Scientist: Our target is an HTH hxlR-type domain-containing protein from Peribacillus, and the site is a mostly helical surface. The binder is an antibody Fv, numbered sequentially along each chain.

Target: MKKSNCETKLDVCSNYHSTIEFIGRKWMGIIIYTLMSGPKRYHEILSAVPGISDRLLTKRLNELVNANIVNKHYLDSSTKKVEYTLTPSGIALKEVIVAIHHWIEVYEWEQNK

Starting antibody: VH: QVQLVQSGAEVKKPGSSVKVSCKASGGTLNDYPASWVRQAPGQGLEYLGWIRPVLDVAHYNEKFKGRVTITADKSTSTAYMELSSLRSEDTAVYYCARPDDYISSWRELDYWGQGTMVTVSS VL: DVVMTQSPLSLPVTLGQPASISCRSSQSLLDRNGNNYLYWFQQRPGQSPRRLIYKASNRYSGVPDRFSGSGSGTDFTLKISRVEAEDVGVYYCMQALHAPFTFGQGTKLEIK

This is the structural model for those sequences.
């Protein structure tokens, strides 16, 4: 039996939920933010995100590459030199990051009145 | 580097309004919380409110709510503060400020405009 | 509103000597995460304020190490270990925990 939510004209049920869950994974927003300032090597990202393990950073970067949010670029013919950049879809997440911080700013403002 | 350039000094009569502008050059205001602060002659600083221009929702010090309006024009990277029903007590230098990082909050007043003197006299 | 009280309001200092400025708040500035939302600014004659110290004790980049902040809760101090001629101006504390943010009255530092 078809799910009625997925057949509505709003087309928001599956994509919205999966997007919120994906962006909300630990460190995901900070990694994307870190890449906003330009291309980064793995160790530059690792040092910019305090408290993340190598295992988790590797996992997050693979998730971002598979989602076409981040490009993994090999700098020469060997696979030893790698650089990470945001795709156009990744760059578009800047507005989402700003909106989240704005919401936090408003929430704190209202809570401390 | 970013510079916040404000409109020129104004002399106003009690009961009128003033609108002060704050334009970013060498950078932008659009993604940042832009704050307004004033300083009466020989006195301390007083926080008026803030706006993040891309979201176009302003937040005010309750003391000034109803008299102050904070707006922005994203196309010119300019914020505005308008104060109505002016009194002699509103004579002050009015400053805009923003943080150095767009993920910083309105708590961070990192870059300041040069200030705009508003004199209210009868 | 949270009242911020600075002491002294006028501080004449001999070049090369230390200076100390007190700031007291009417409410605690310590949040549940252990941060003290107390900020210090310097305003040189004829200039806009500039940032010095964030969250009670942290210098902003480019601020000389002769400036230091300390304190917690309601009592805070700005110290200048050796006053230089360029340090002349008015110093303000600001609380940034309770909306609206409020400033101290300022402390005017002068070379005597």
């Amino acid at each position: 039996m078809k799910k009625s939510n997925c057949e509505t004209k709003l087309d928001v049920c599956s994509n919205y939920h999966s997007t919120i869950e994906f962006i909300g994974r630990k460190w995901m927003g900070i990694i994307i933010y870190t890449l906003m300032s330009g291309p980064k090597r793995y160790h530059e990202i690792l040092s910019a995100v305090p408290g993340i393990s190598d295992r988790l950073l590797t996992k997050r970067l693979n998730e971002l590459v598979n989602a076409n949010i981040v490009n993994k670029h090999y700098l020469d013919s060997s696979t030893k030199k790698v650089e990470y950049t945001l795709t156009p879809s990744g760059i578009a997440l800047k507005e989402v990051i700003v909106a989240i911080h704005h919401w936090i700013e408003v929430y704190e403002w209202e809570q401390n009145k | 580097q970013v510079q916040l350039v404000q409109s020129g000094a104004e002399v106003k009569k009690p009961g009128s309004s003033v609108k002060v502008s704050c334009k970013a050059s060498g950078g932008t205001l659009n993604d940042y919380p832009a704050s307004w602060v004033r300083q009466a002659p020989g006195q301390g600083l007083e926080y008026l409110g803030w706006i993040r221009p891309v979201l176009d929702v302003a937040h005010y010090n309750e003391k000034f709510k109803g008299r102050v309006t904070i707006t922005a024009d994203k196309s010119t990277s300019t914020a505005y503060m308008e104060l109505s029903s002016l009194r002699s007590e509103d004579t002050a230098v009015y400053y805009c400020a923003r943080p150095d990082d767009y993920i910083s909050s309105w708590r961070e007043l990192d870059y300041w405009g040069q200030g705009t003197m508003v004199t209210v006299s009868s | 509103d949270v009242v911020m009280t600075q002491s002294p309001l006028s501080l004449p200092v001999t070049l090369g000597q230390p200076a100390s400025i007190s700031c007291r708040s009417s409410q605690s500035l310590l949040d549940r995460n252990g941060n003290n939302y107390l900020y210090w600014f310097q305003q040189r004659p004829g200039q806009s304020p500039r940032r010095l110290i964030y969250k009670a004790s942290n210098r902003y980049s480019g601020v000389p190490d002769r400036f230091s902040g300390s304190g917690s809760g309601t009592d805070f101090t700005l110290k200048i270990s050796r006053v230089e001629a360029e340090d002349v101006g008015v110093y303000y504390c600001m609380q940034a925990l309770h909306a609206p943010f409020t400033f101290g009255q300022g402390t005017k530092l002068e070379i005597k």

Colleague: All the structures and binding effects we discuss are computed, not measured. The starting antibody has no reliable pose, so its contacts are unknown.

Scientist: Would heavy-chain Asp31→Ala + Ser104→Phe + Arg107→Ile, in CDR-H1 and CDR-H3, disrupt binding?

Colleague: Yes, predicted binding suffers. Three polar side chains become nonpolar, but no dependable contacts explain the loss.

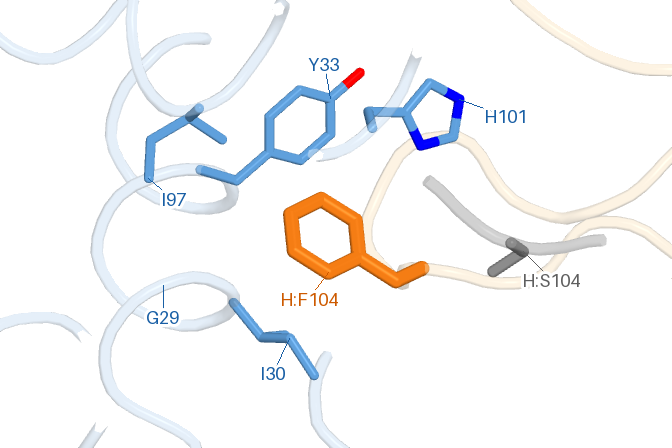
Heavy-chain Ser104→Phe is overlaid near target Tyr33, Ile97 and His101, with the old side chain gray, the new orange and the target blue. In every panel, a dashed line is a polar contact in that particular model; a bond that most other predictions lack is treated as absent in the text.

Scientist: Is heavy-chain Trp50→Tyr + Ile103→Tyr + light-chain Ala99→Gln, spanning CDR-H2, CDR-H3 and CDR-L3, worse than the parent sequence?

Colleague: No, they're predicted to be comparable. The pose stays uncertain, and we keep the parent sequence.

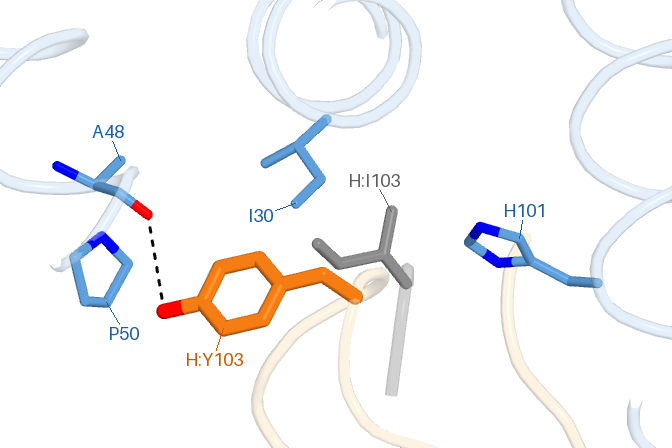
Heavy-chain Ile103→Tyr is overlaid near target Ile30, Pro50 and His101.

Scientist: Is heavy-chain Ile103→Pro a stronger or weaker binder?

Colleague: Weaker, as modelled. Proline restricts the backbone and removes its amide hydrogen, which may not suit this part of CDR-H3.

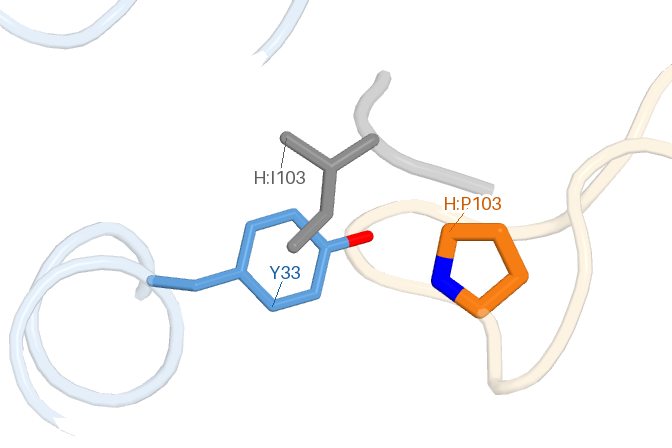
Heavy-chain Ile103→Pro is overlaid near target Tyr33.

Scientist: Would switching to heavy-chain Trp50→Ile + Asp101→Met + Arg107→Lys improve our hit?

Colleague: No, it's a predicted setback. An aromatic ring and a negative charge disappear, but without a trustworthy pose the cause is unclear.

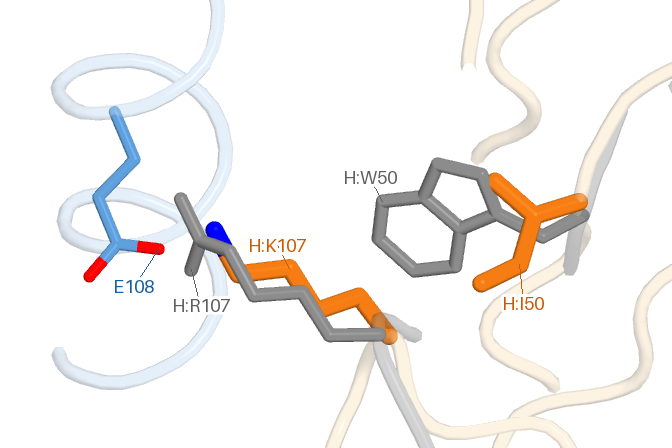
Heavy-chain Trp50→Ile + Arg107→Lys is overlaid with target Glu108.

Scientist: Would heavy-chain Ser105→His, in CDR-H3, disrupt binding?

Colleague: No, computed binding looks undisturbed. The larger side chain seems tolerated, but isn't adopted.

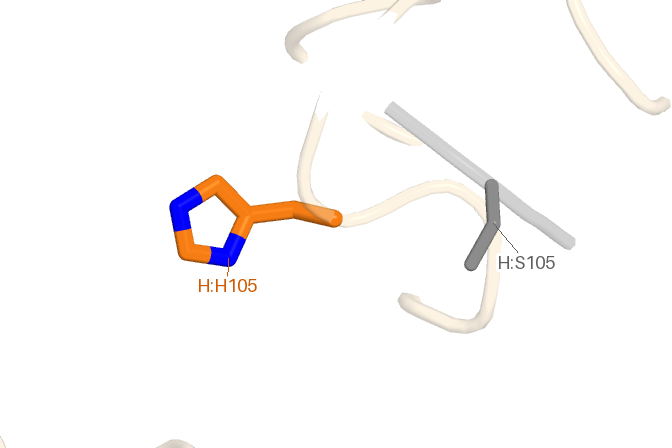
Heavy-chain Ser105→His is overlaid, with no target residue close enough to draw.

Scientist: Is the heavy-chain Ile103→Val mutant worse at binding?

Colleague: No, the predictions are comparable, and isoleucine stays. Valine is also branched and hydrophobic, so it plausibly preserves the loop's character.

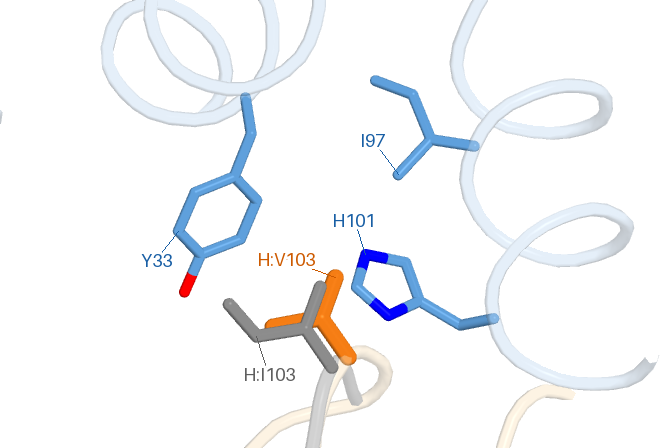
Heavy-chain Ile103→Val appears with target Tyr33, Ile97 and His101.

Scientist: Is heavy-chain Pro33→Asp + Arg52→Leu + His59→Phe + Ser105→Phe, across all three heavy-chain CDRs, stronger or weaker?

Colleague: Neither, it's predicted about on par, so we don't keep it. It does have a defined pose: heavy-chain Leu52 lies against target His102, Phe59 against target Val106, Trp109 and Glu110, and Phe105 against target His101. Heavy-chain Asp33 finds no consistent partner.

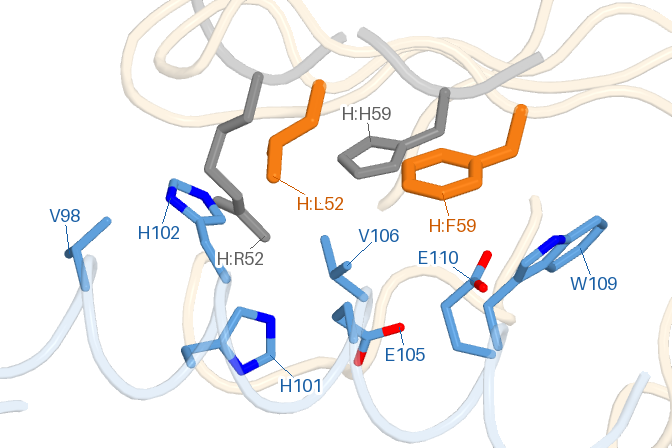
Heavy-chain Arg52→Leu + His59→Phe appears with target His102, Val106, Trp109 and Glu110.

Scientist: Would heavy-chain Trp106→Glu, in CDR-H3, improve our hit?

Colleague: No, a computed setback. This position may need a large aromatic surface or dislike negative charge, though no reliable contacts distinguish the two.

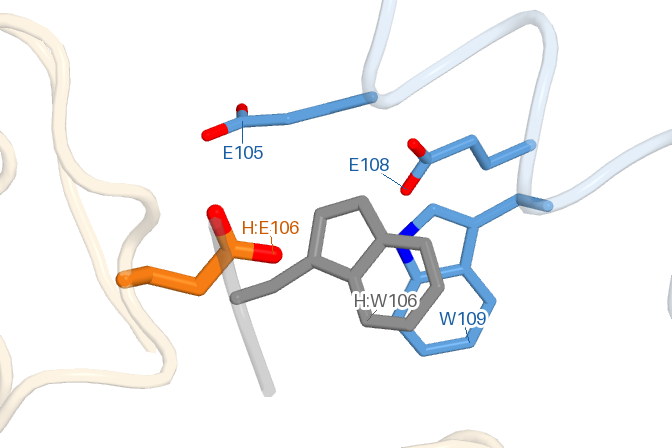
Heavy-chain Trp106→Glu appears with target Glu105, Glu108 and Trp109.

Scientist: Would heavy-chain Asp31→Glu + Asp101→Ile + light-chain Leu97→Tyr + Phe101→Arg disrupt binding?

Colleague: Yes, binding is expected to weaken. With edits in three loops and an unresolved pose, no single one can be blamed.

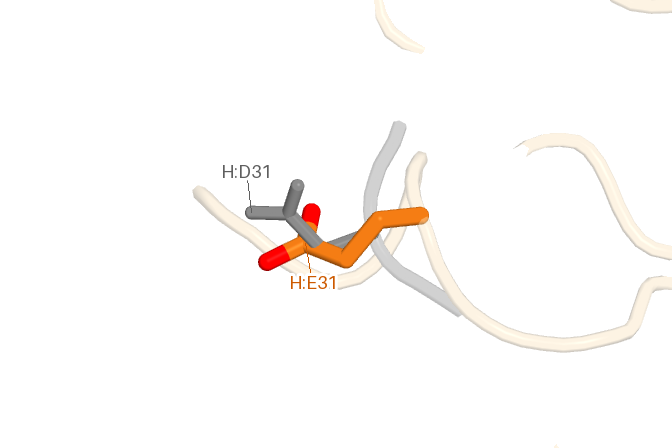
Heavy-chain Asp31→Glu is overlaid, with no target residue within drawing range.

Scientist: Is light-chain Phe101→Pro, in CDR-L3, worse than the parent sequence?

Colleague: No, it's predicted to be far better, and becomes the parent sequence. The pose is now well defined, with the proline against target Trp109. Proline rings pack well on aromatic faces, and this one may also steady the loop.

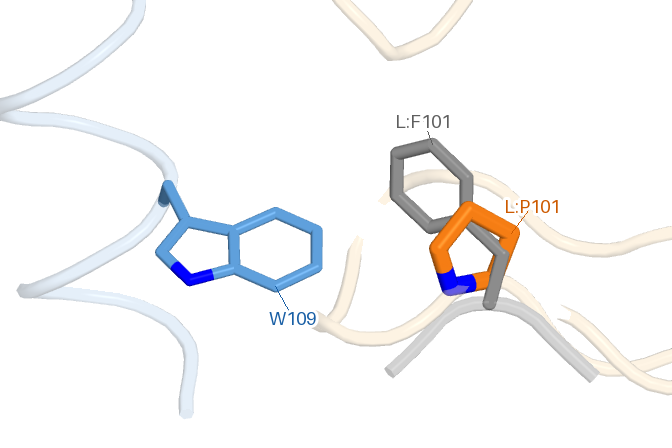
Light-chain Phe101→Pro is overlaid near target Trp109.

Scientist: Heavy-chain Val54, in CDR-H2, only grazes target His102. Is Val54→Ile stronger or weaker?

Colleague: Neither, it's modelled about on par, so valine stays. Isoleucine rests more fully against that histidine, but the extra contact apparently adds little.

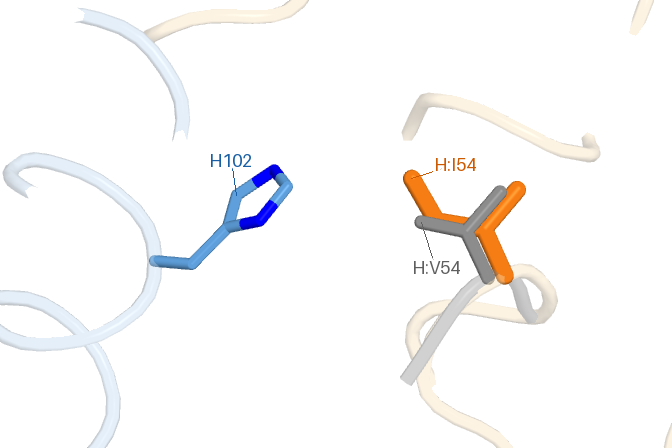
Heavy-chain Val54→Ile appears with target His102.

Scientist: Would heavy-chain Trp50→Ala + Tyr102→Asn + Trp106→Tyr improve our hit? What do the old rings touch?

Colleague: Heavy-chain Trp50 covers target Glu105, Val106 and Trp109, while heavy-chain Tyr102 meets target Tyr33, Lys94 and Val98. Heavy-chain Trp106 lies against target Glu105, Glu108 and Trp109, hydrogen bonding to the Glu105 backbone.

The mutant is a large predicted setback and loses its defined pose. Shrinking three aromatics probably strips away much of the packing, though their shares can't be separated.

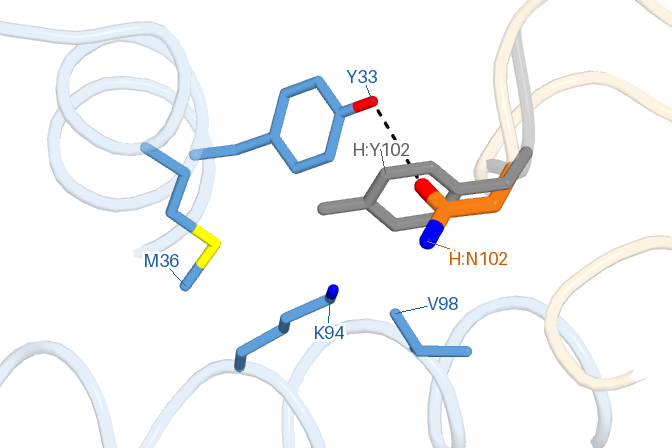
Heavy-chain Tyr102→Asn appears with target Tyr33, Lys94 and Val98.

Scientist: Would heavy-chain Arg52→Ser + Tyr102→Ala + light-chain Pro100→Ala disrupt binding? The arginine hydrogen bonds to target His101 and His102 and forms a salt bridge with Glu105. The tyrosine sits as before, and the proline just brushes target Trp109.

Colleague: No, predicted binding improves, and all three edits carry forward. Heavy-chain Ser52 hydrogen bonds to target His102, the backbone of heavy-chain Ala102 bonds to target Tyr33, and light-chain Ala100 settles against target Trp109.

Heavy-chain Asp31 and Pro33 also gain contact with target His102, and heavy-chain Val54 with target Ala99, while heavy-chain Trp106 leaves target Glu108. Smaller side chains may allow a closer fit that offsets the lost contacts.

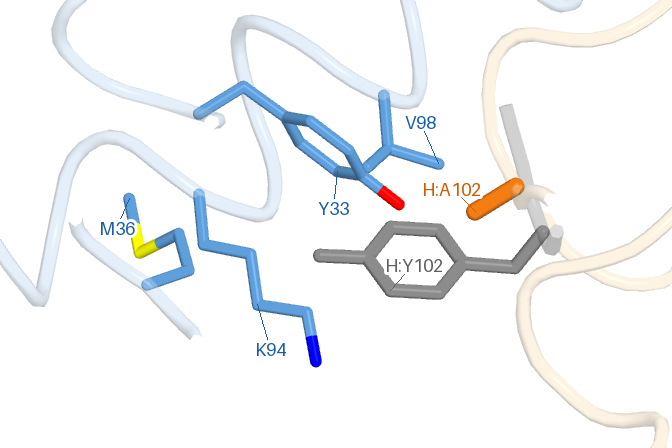
Heavy-chain Tyr102→Ala appears with target Tyr33, Lys94 and Val98.

Scientist: Is heavy-chain Pro33→Ser + Ser52→Arg + Leu55→Phe worse? All three old residues touch target His102, and the leucine also meets target Trp103.

Colleague: No, they're computed to be comparable, so the parent sequence stands. Serine hydrogen bonds to target Glu105, arginine restores the salt bridge there, and phenylalanine rests on target Ala99 and His102. Heavy-chain Asp31 and Val54 lose their recent gains, perhaps cancelling the benefit.

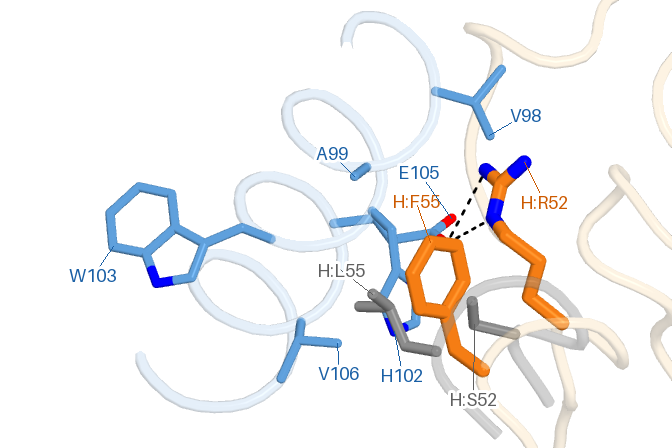
Heavy-chain Leu55→Phe + Ser52→Arg appears with target Ala99, His102, Trp103 and Glu105.

Scientist: Is heavy-chain Pro33→Ser + Ser52→Arg + Leu55→Phe + Ala102→Tyr stronger or weaker? The first three again start at target His102, and the alanine at target Tyr33.

Colleague: Stronger, by prediction, and it becomes the parent sequence. The bonds to target Glu105 form again, phenylalanine also reaches target Val98, and tyrosine spans target Tyr33, Lys94 and Val98. Only that tyrosine differs from the previous mutant, so it earns the credit in this background, probably by covering surface that alanine can't reach.

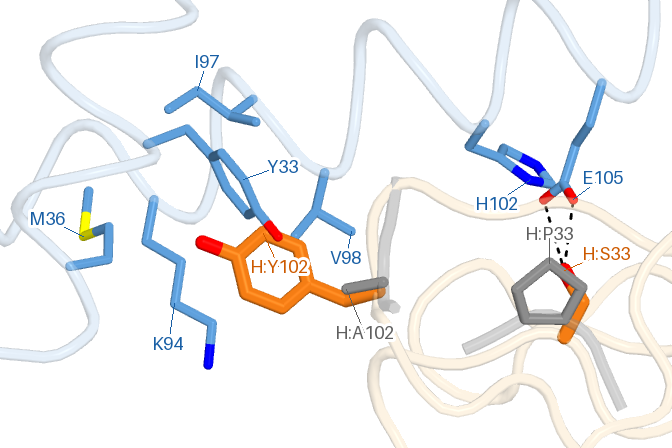
Heavy-chain Ala102→Tyr + Pro33→Ser appears with target Tyr33, Lys94, Val98 and Glu105.

Scientist: Would heavy-chain Ser33→Thr + Arg52→Gln + Asp101→Ser + Arg107→Glu improve our hit? The first two old residues engage target Glu105, the aspartate hydrogen bonds to target Tyr33, and heavy-chain Arg107 pairs with target Glu108.

Colleague: No, it's a large predicted setback. Threonine and serine preserve the hydrogen bonds, but both salt bridges vanish and heavy-chain His59 loses target Val106. Glutamine still touches target His102, while the new glutamate has no steady partner and may be repelled by target Glu108. Losing heavy-chain Arg52 is tolerated in other mutants, so the charge reversal is a plausible, though unisolated, cause.

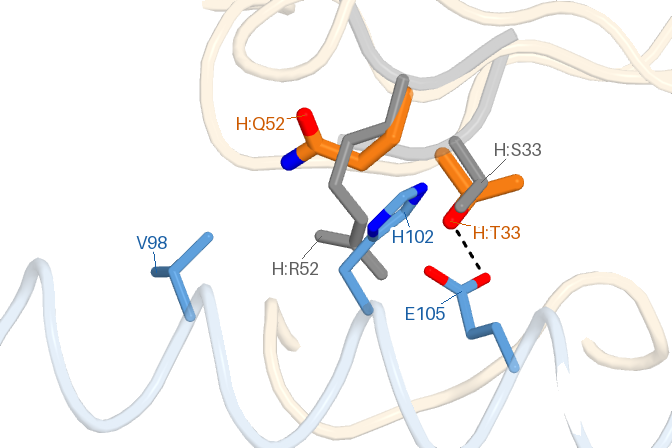
Heavy-chain Arg52→Gln + Ser33→Thr appears with target Val98, His102 and Glu105.

Scientist: Which design comes out best?

Colleague: The one carrying heavy-chain Pro33→Ser + Leu55→Phe + light-chain Pro100→Ala + Phe101→Pro, predicted to bind far better than the start.

Its sequence: VH: QVQLVQSGAEVKKPGSSVKVSCKASGGTLNDYSASWVRQAPGQGLEYLGWIRPVFDVAHYNEKFKGRVTITADKSTSTAYMELSSLRSEDTAVYYCARPDDYISSWRELDYWGQGTMVTVSS VL: DVVMTQSPLSLPVTLGQPASISCRSSQSLLDRNGNNYLYWFQQRPGQSPRRLIYKASNRYSGVPDRFSGSGSGTDFTLKISRVEAEDVGVYYCMQALHAAPTFGQGTKLEIK

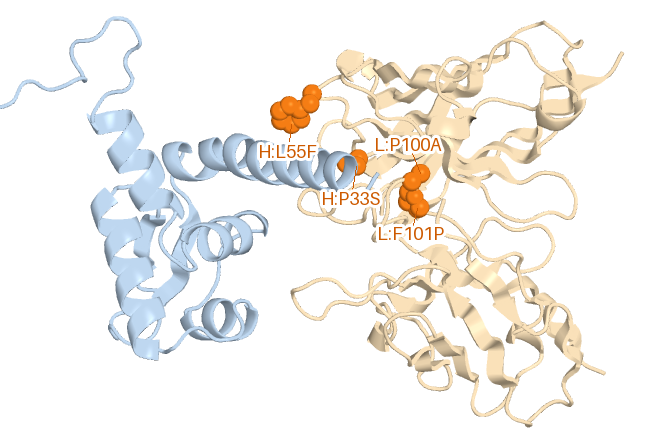
The whole complex shows the target in pale blue, the binder in pale orange and side chains differing from the start as orange spheres.

Scientist: So what does this target want from a binder?

Colleague: The predictions favor surrounding target Trp109 with compact light-chain residues, Ala99, Ala100 and especially Pro101, and the broad rings of heavy-chain Trp50 and Trp106. They also favor an aromatic at heavy-chain position 102, covering target Tyr33, Lys94 and Val98. The target's acidic Glu105 and Glu108 appear to suit heavy-chain Ser33, Arg52 and Arg107, though that evidence comes from combined edits.

They argue against shrinking those aromatics together, placing glutamate at heavy-chain position 106 or probably 107, and putting proline at heavy-chain position 103.